The target is a YdhG-like domain-containing protein.

Target sequence: MRKVILESDPDLTEEWKWNSAVWTRSGLVCSAGAFKDHVKVNFFNGASLEDPKGLFNAGLDAKKTRAIDFSERDNIDGSALKDLVRAAVAHNLSAGKKK

Starting nanobody, numbered sequentially along the chain: QVKLEESGGGLVQAGGSLRLSCAASGRTDDIDQIGWFRQTPGKERELVAAIDYVLDGIHYADSVKGRFTISRDNAKSTVYLQMNSLKPEDTAVYYCAALELELDVEYWGPGTQVTVSS

In silico complex, binder last:
């Protein structure tokens, strides 16, 4: 999963903040953490992104964020995940987000 | 713009229990994680337990799993660390900390000493 996110955009910056990975480009893009037997990925501006493959399944009532919660047994659509990451980067670039 | 204050530290016998409290005040709405770190002299601070509000989860260090429990009181912006079955190796200064990702800022309390005697 981390590898898929990094492959989406060569200019992503990855930082580990405590126990979570955070990716930025011109602002917050997404974060991820592993819990027991599942993984969660949060997109900070996910409500502004199109999700044609329907990956978002958590945080659906939030104002700005959307998340993907999946078990380690689930097959994740890596291409769809890359598309979401690229859309989040494009969103940040179009908004003139800081750092 | 966030102030953290710890309480509840002290001296306890091995096998005993302590409950640490962290009172968070100020502009706490944008805090993404809040939790506890500990540090012994000559070593780096280590994360003990954290509540992650963005990923909606709780993390524990392997060394404290099953013995420590992090919790919160939503009404009072207070975070607790219940420490059971304490060992001499748990002796450290315990810090409450909060992380605000948007500003890339960490807030830290002054720390409270926990000493576990054998």
């Amino acid at each position: 999963m981390r590898k898929v996110i990094l492959e989406s955009d060569p200019d992503l910056t990855e930082e580990w903040k405590w126990n979570s990975a955070v990716w930025t480009r011109s602002g917050l893009v997404c974060s991820a953490g592993a819990f027991k037997d599942h993984v969660k990925v949060n997109f900070f501006n996910g409500a502004s992104l199109e999700d044609p493959k329907g990956l978002f399944n958590a945080g659906l009532d939030a104002k700005k964020t959307r998340a993907i919660d999946f078990s380690e047994r689930d097959n994740i659509d890596g291409s769809a995940l890359k598309d979401l990451v690229r859309a989040a980067v494009a969103h940040n670039l179009s908004a003139g987000k800081k750092k | 713009q966030v102030k953290l204050e710890e309480s509840g530290g002290g001296l306890v016998q091995a096998g005993g229990s302590l409950r640490l409290s962290c009172a968070a005040s100020g502009r706490t709405d944008d805090i993404d994680q809040i939790g506890w770190f500990r540090q012994t002299p000559g070593k780096e601070r280590e994360l003990v337990a954290a509540i992650d509000y963005v990923l909606d989860g709780i993390h524990y260090a392997d060394s404290v799993k099953g013995r420590f429990t992090i919790s919160r009181d939503n009404a009072k912006s207070t975070v607790y660390l219940q420490m059971n079955s304490l060992k001499p190796e748990d002796t450290a200064v315990y810090y409450c900390a909060a992380l605000e990702l948007e500003l890339d800022v960490e807030y830290w309390g002054p720390g409270t000493q926990v000493t576990v005697s054998s």

All structures and binding effects described here are computed predictions, not measurements.

Trial 1, T28I/G57I, ranks far worse than the starting nanobody, which remains the working design. Thr28 in CDR1 has no lasting contact with the target, and Gly57 in CDR2 only grazes target Phe35. Both positions become more hydrophobic, and position 57 loses glycine's backbone freedom. The variant cannot be placed reliably on the target, and the sparse original contacts do not explain why.

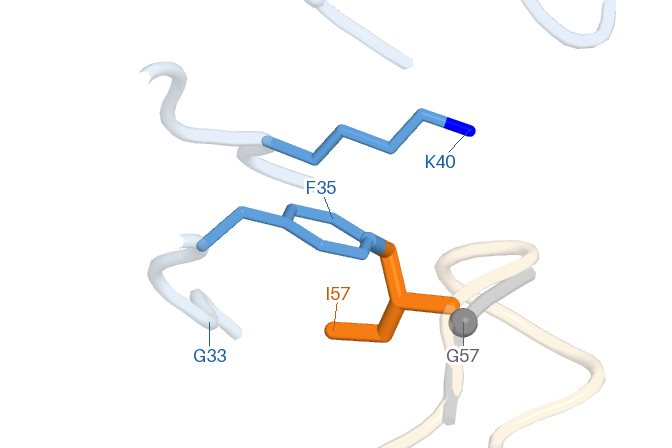
G57I near target Gly33, Phe35 and Lys40, with the old residue in gray, the new one in orange and target residues in blue. Each close-up shows one of several predicted models, with close polar atoms joined by dashes; some don't hold up in repeat predictions, and the text doesn't count them.

Trial 2, L55F/A98S, is expected to be a far weaker binder. Leu55 in CDR2 rests against target Ala32, Phe35 and Lys40 and makes a backbone hydrogen bond to that lysine, while Ala98 in CDR3 just brushes target Trp18. No dependable complex emerges. A rigid aromatic ring may fit poorly in the leucine's space, though the serine could also contribute.

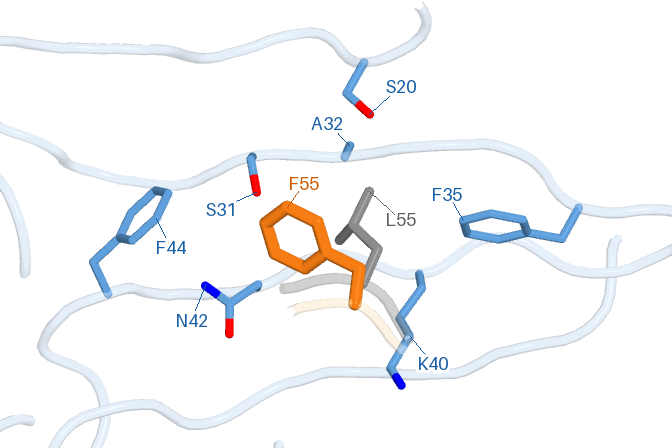
L55F laid onto the earlier pose, with target Ser20, Ala32, Phe35, Lys40 and Asn42.

In trial 3, D56Q/L101A ranks far worse. Asp56 in CDR2 scarcely reaches target Lys40, but Leu101 in CDR3 lies across target Lys17, Val22, Leu28 and Phe44. The variant's binding mode is unresolved. Alanine is probably too short to cover this largely hydrophobic patch, and removing a negative charge near the target lysine may add to the cost.

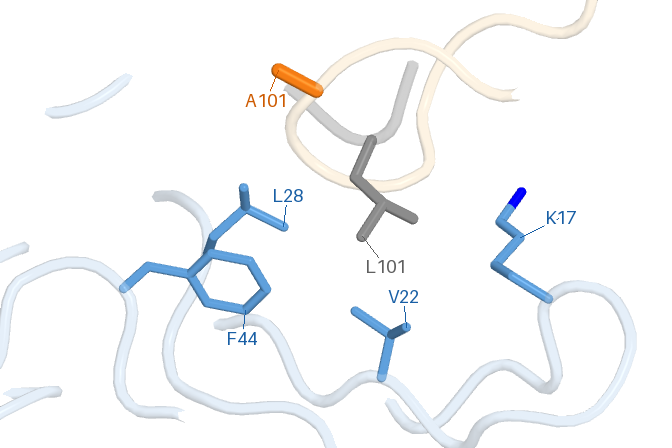
L101A overlaid on the earlier pose, beside target Lys17, Val22, Leu28 and Phe44.

Trial 4, G57L/A98Y, ranks worse. Binder Gly57 and Ala98 make only glancing contact with target Phe35 and Trp18, respectively, and both gain much larger side chains. Crowding is plausible, but without a trustworthy model of the complex it cannot be traced to either position.

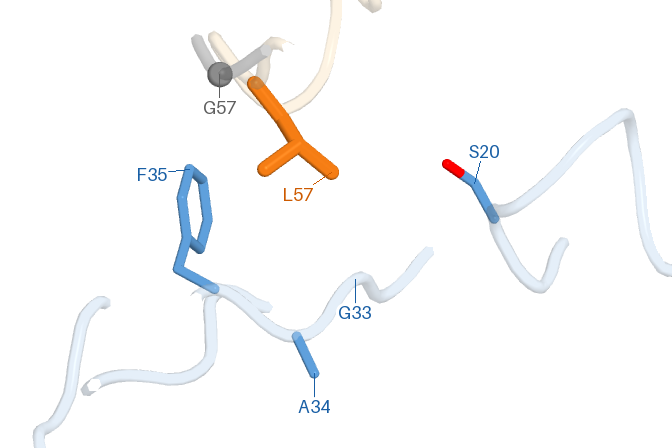
G57L with target Ser20, Gly33, Ala34 and Phe35.

Trial 5, Q33H/E106D, ranks about the same, and neither mutation is kept. In CDR1, His33 lies against target Trp18 as glutamine does. In CDR3, the shorter Asp106 loses the hydrogen bond from Glu106 to that tryptophan and hardly reaches it. Binder His59 also trades contact with target Asn19 for Phe35. The hydrogen bond appears either dispensable here or offset by the other changes.

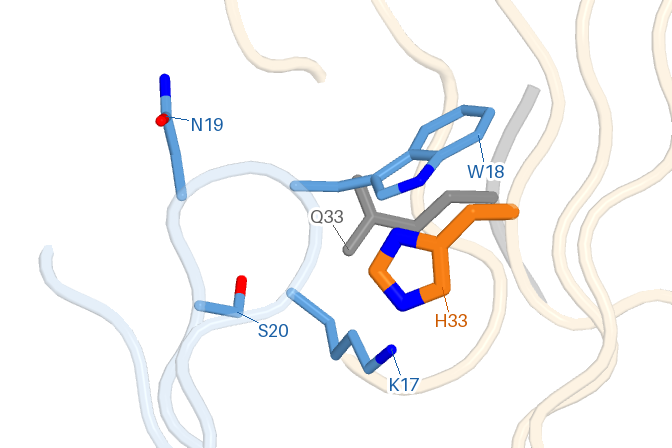
Q33H beside target Lys17, Trp18, Asn19 and Ser20.

With Q33M/L55W, trial 6 is expected to give a weaker binder. Methionine removes the binder's polar amide next to target Trp18, while tryptophan puts a double ring where Leu55 meets target Ala32, Phe35 and Lys40. The variant finds no convincing placement. Together with L55F, this suggests that aromatic bulk suits position 55 poorly, although neither trial isolates it.

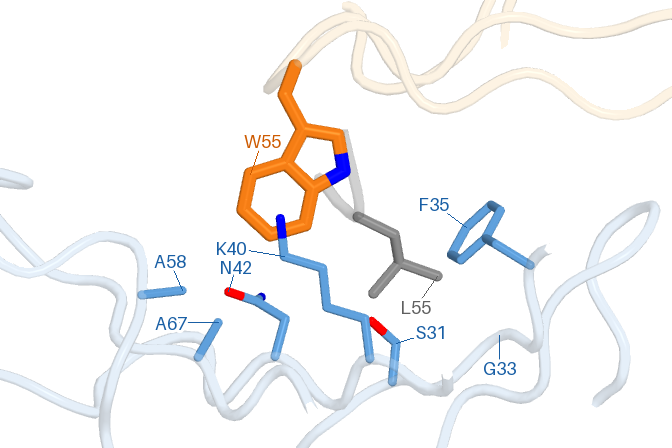
L55W superimposed on the earlier pose, among target Ser31, Gly33, Phe35, Lys40 and Asn42.

Trial 7, V54N/V105T, ranks better, and both mutations enter the working design. Val54 in CDR2 contacts target Asn42 and Phe44; Asn54 keeps only Asn42, and neighboring binder Leu55 gains contact with target Val41. Position 105 in CDR3 has no persistent target contact before or after. A polar amide may be a better neighbor for the target asparagine, but an indirect effect of Thr105 is also possible.

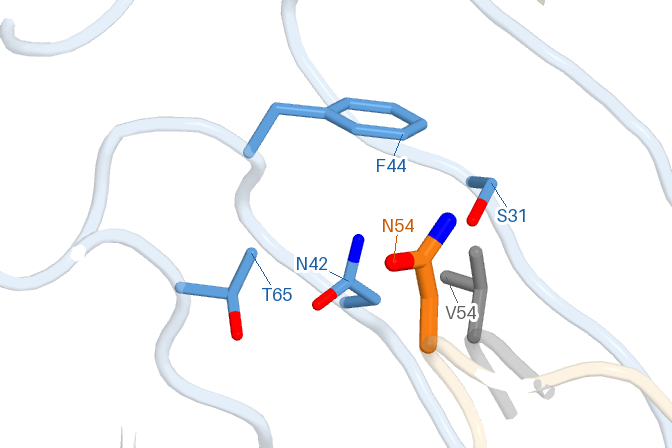
V54N with target Ser31, Asn42, Phe44 and Thr65.

Trial 8, G35R/D52Y, ranks far worse than the new working design. Gly35 in CDR1 sits at the edge of target Trp18, and Asp52 in CDR2 hydrogen-bonds to target Ser20. No reliable bound arrangement is predicted. Arginine may intrude on the space the tryptophan occupies, and tyrosine is unlikely to reproduce the geometry of aspartate's short polar contact.

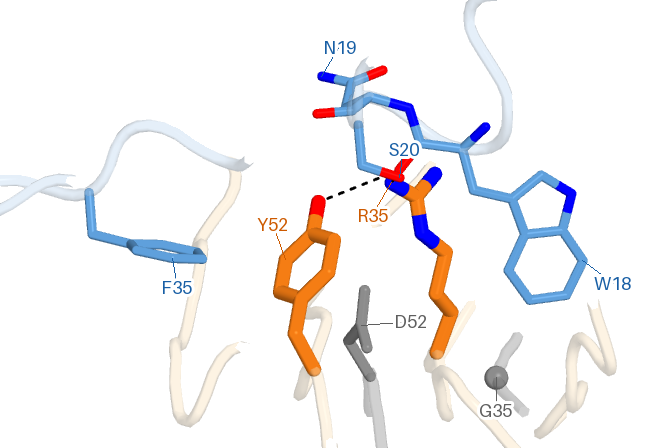
G35R and D52Y near target Trp18, Asn19, Ser20 and Phe35.

For trial 9, Q33H/N54Y, a far weaker binder is expected. Binder Gln33 contacts target Trp18 and binder Asn54 contacts target Asn42, but their replacements cannot be located with confidence. Since His33 is tolerated in trial 5, suspicion falls on the bulky tyrosine, although the background differs.

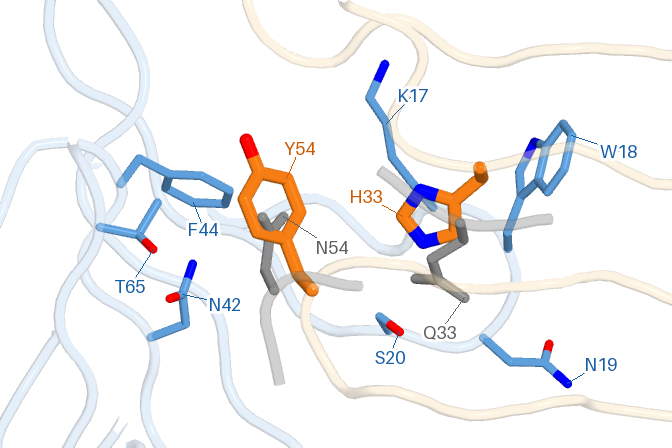
Q33H and N54Y, with target residues including Trp18, Asn42, Phe44 and Thr65.

Trial 10, D32F/E102I, ranks far worse. Asp32 in CDR1 skims target Phe44, and Glu102 in CDR3 leans on target Leu28. Hydrophobic replacements might seem to suit those neighbors, yet the variant settles into no clear complex. The acids may serve solvent exposure or loop shape; the contacts alone do not account for the drop.

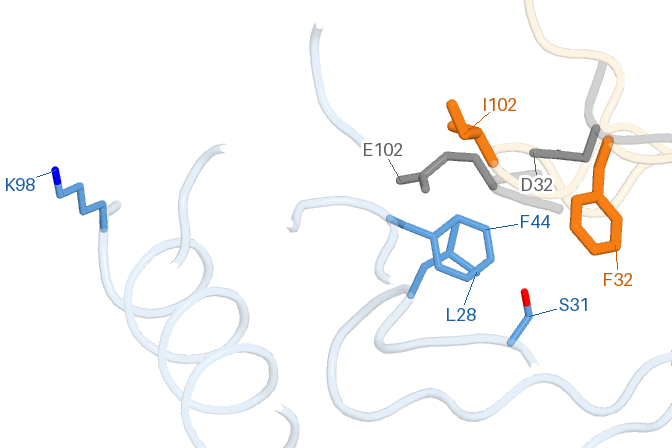
D32F and E102I with target Leu28, Ser31, Phe44 and Lys98.

In trial 11, L55I/L99I ranks worse. Binder Leu55 now contacts target Ala32, Phe35, Lys40, Val41 and Asn42, whereas Ile55 keeps only Ala32 and Lys40 and loses the backbone hydrogen bond. Ile99 in CDR3 still meets target Trp18, but binder Glu106 loses its hydrogen bond to that residue. The binder gains a Gln33 hydrogen bond to the target Lys17 backbone and an Asp56 salt bridge to target Lys40, apparently without making up the difference. Branching closer to the backbone may spoil the fit even at unchanged size.

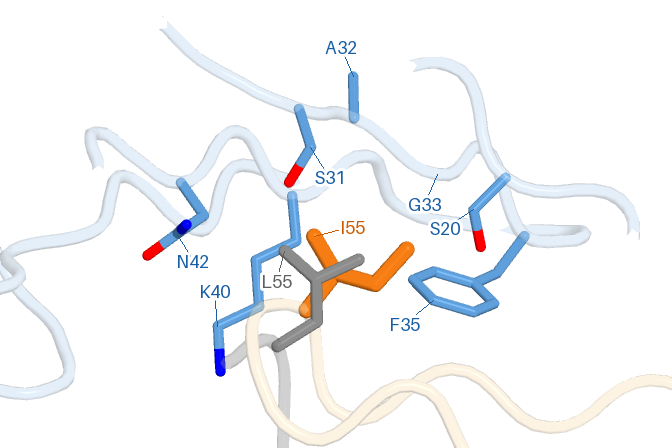
L55I among target Ala32, Gly33, Phe35, Lys40 and Asn42.

Trial 12, H59M/E102S, is expected to be a weaker binder. Met59 in CDR2 stays against target Asn19, as histidine does, while binder Ser102 retains little of glutamate's contact with target Leu28. The shorter reach is the visible loss, though removing histidine's polar ring may matter too.

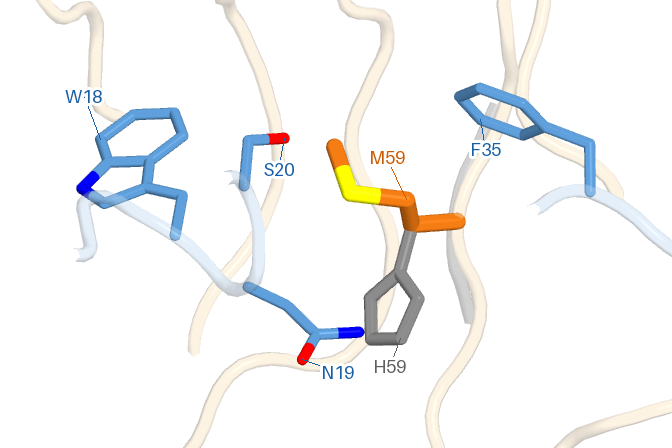
H59M next to target Trp18, Asn19, Ser20 and Phe35.

Trial 13, N54V/E102L, ranks worse. Restoring binder Val54 recovers contact with target Phe44 alongside Asn42, and binder Leu102 keeps the contact with target Leu28. More hydrophobic contact therefore does not ensure a better rank. The result agrees with trial 7 in favoring asparagine at 54, but loss of Glu102 could equally be responsible.

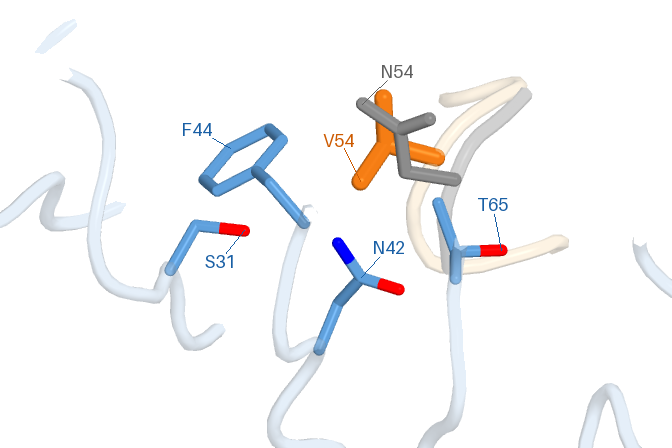
N54V beside target Ser31, Asn42, Phe44 and Thr65.

With D32E/D104L, trial 14 ranks far worse. Asp104 in CDR3 forms a salt bridge with target Lys17 while lying near the like-charged target Glu15. Leucine removes both attraction and repulsion, and no credible complex results. The salt bridge is plausibly the more important of the two, although lengthening binder Asp32, at the fringe of target Phe44, may also carry a cost.

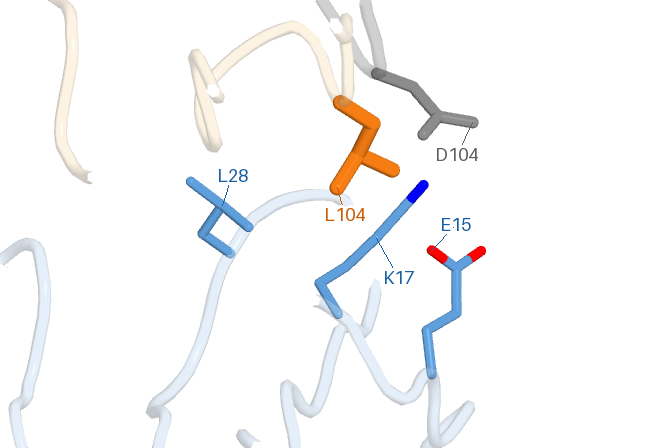
D104L with target Glu15, Lys17 and Leu28.

Trial 15, L55N/L101H, is expected to yield a weaker binder. Binder Asn55 keeps its contact and backbone hydrogen bond with target Lys40 and hydrogen-bonds to Asn42, but loses Ala32, Phe35 and Val41. Binder His101 retains target Val22, Leu28 and Phe44 but loses Lys17. Binder Asp52 switches its hydrogen bond from target Ser20 to Asn42, and binder Asn54 reaches target Thr65. The new polar contacts seem a poor exchange for the leucines' nonpolar fit.

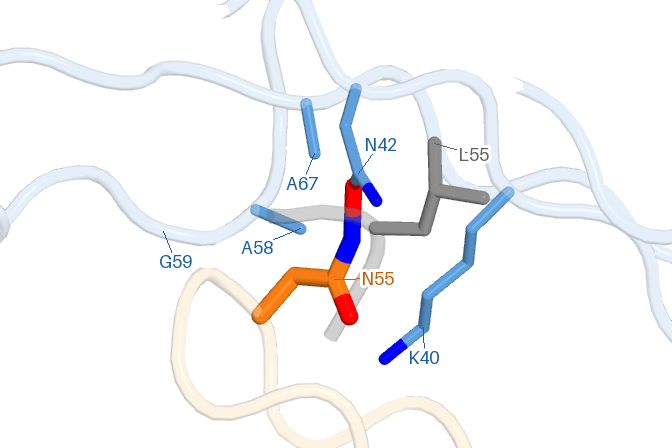
L55N with the old binder laid onto the new pose, near target Lys40, Asn42, Ala58, Gly59 and Ala67.

Trial 16, D52N/G57I, ranks better and becomes the working design. Binder Asn52 preserves the hydrogen bond to target Ser20 without the charge, and Ile57 rests on target Phe35, which glycine only grazes. Binder Gln33 gains a hydrogen bond to the target Lys17 backbone, and binder Asp56 a salt bridge to target Lys40. Meanwhile binder Ala50 loses target Trp18, and Leu55 loses target Phe35 and Val41. Isoleucine appears to take over covering the phenylalanine. Since G57I also occurs in the far worse trial 1, its partner mutation or the background must matter.

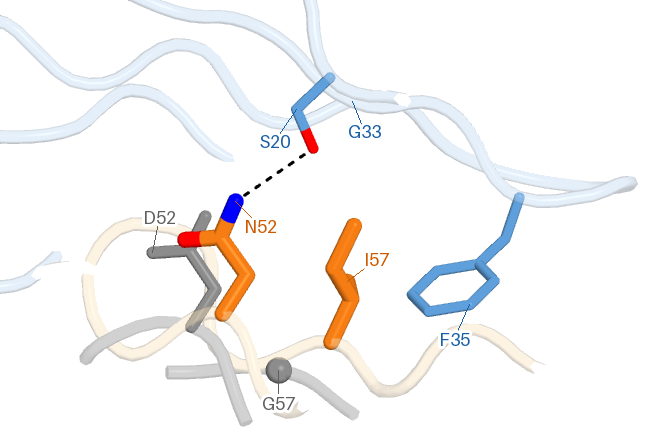
D52N and G57I with target Ser20, Gly33 and Phe35.

Trial 17, Q33A/Y53F, is expected to be a stronger binder, and both mutations are carried forward. Binder Ala33 still contacts target Trp18 but gives up the hydrogen bond to the Lys17 backbone. Position 53 in CDR2 has no sustained target contact with either ring. Binder Leu55 regains target Val41, Ile57 adds target Lys40, and Asp56 swaps its salt bridge to that lysine for a backbone hydrogen bond. Binder Asn52 loses its bond to target Ser20, and Leu99 loses contact with target Lys17. CDR2 may settle more favorably on the target strands, but neither mutation can be credited alone.

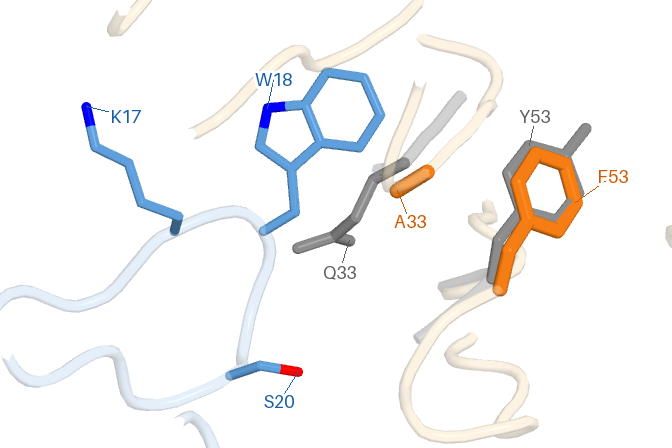
Q33A and Y53F with target Lys17, Trp18 and Ser20.

In trial 18, L55Y/A97Q ranks far worse. Binder Leu55 sits among target Ala32, Lys40, Val41 and Asn42, and Ala97 in CDR3 lies against target Trp18. The variant has no well-defined position on the target. Another aromatic residue at 55 fits the earlier pattern, and glutamine may also crowd the tryptophan.

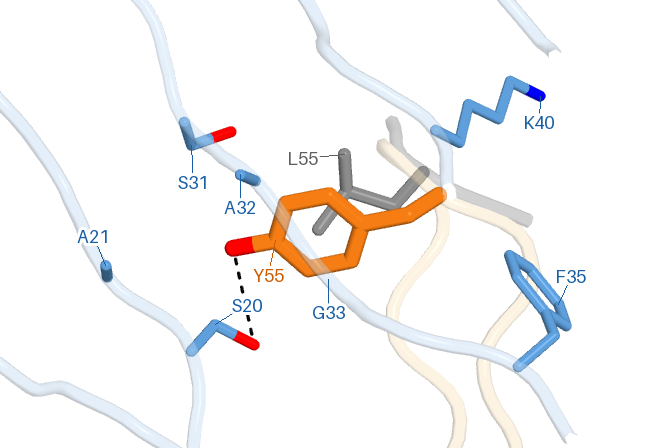
L55Y near target Ser20, Ser31, Ala32, Phe35 and Lys40.

Trial 19, L55E/L99F, ranks far worse. Glutamate at binder position 55 could in principle pair with target Lys40, but it also brings charge to a spot bordered by target Ala32 and Val41. Phenylalanine enlarges binder position 99, where leucine already meets target Trp18. With no reliable complex to inspect, either change may be responsible.

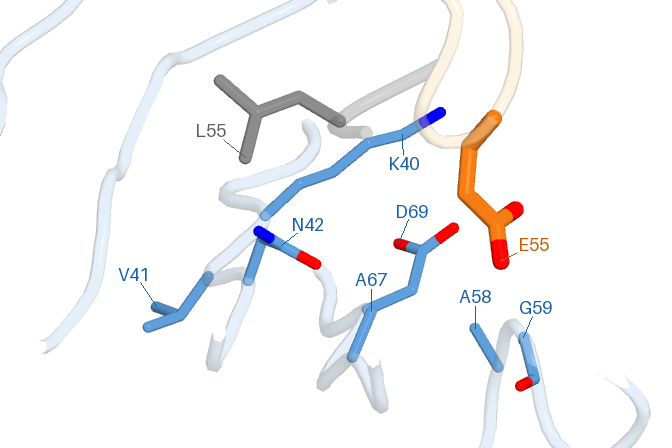
L55E placed on the earlier pose, with target Lys40, Val41, Asn42 and Asp69.

The best design overall comes from trial 17 and carries Q33A/D52N/Y53F/V54N/G57I/V105T. It ranks far better than the start, and its predicted interface is moderately confident.

Final sequence: QVKLEESGGGLVQAGGSLRLSCAASGRTDDIDAIGWFRQTPGKERELVAAINFNLDIIHYADSVKGRFTISRDNAKSTVYLQMNSLKPEDTAVYYCAALELELDTEYWGPGTQVTVSS

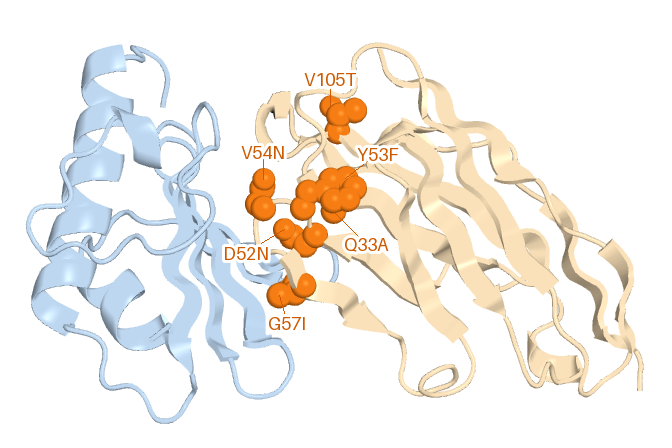
The whole final complex, with the target in pale blue, the binder in pale orange and side chains that differ from the start as orange spheres.

The predictions favor a binder that surrounds target Trp18 with a mostly nonpolar pocket, here made of Ala33, framework Phe37 and Leu47, Ala97 and Leu99. Binder Glu106 adds a hydrogen bond that may be dispensable. Variants that enlarge binder positions 35, 97, 98 or 99 all rank lower, so leaving room for the tryptophan looks prudent.

In CDR2, the predictions favor leucine at 55, against target Ala32, Lys40, Val41 and Asn42; every variant with an aromatic, polar, acidic or beta-branched replacement ranks lower. Around it, the preferred combination has asparagine at 52 and 54, Asp56 making a backbone hydrogen bond to target Lys40, Ile57 and Ile58 covering target Phe35, and His59 hydrogen-bonding to target Asn19.

In CDR3, they favor Leu101 on the target's Val22, Leu28 and Phe44 patch, Glu102 beside target Leu28, and Asp104 paired with target Lys17. Because every trial changes two residues, these single-position preferences are inferences. Taken together, they favor well-fitted aliphatic side chains with polar neighbors, and argue against aromatic bulk at binder positions 52, 54 and 55 or hydrophobic replacements for the acids at 32, 102 and 104.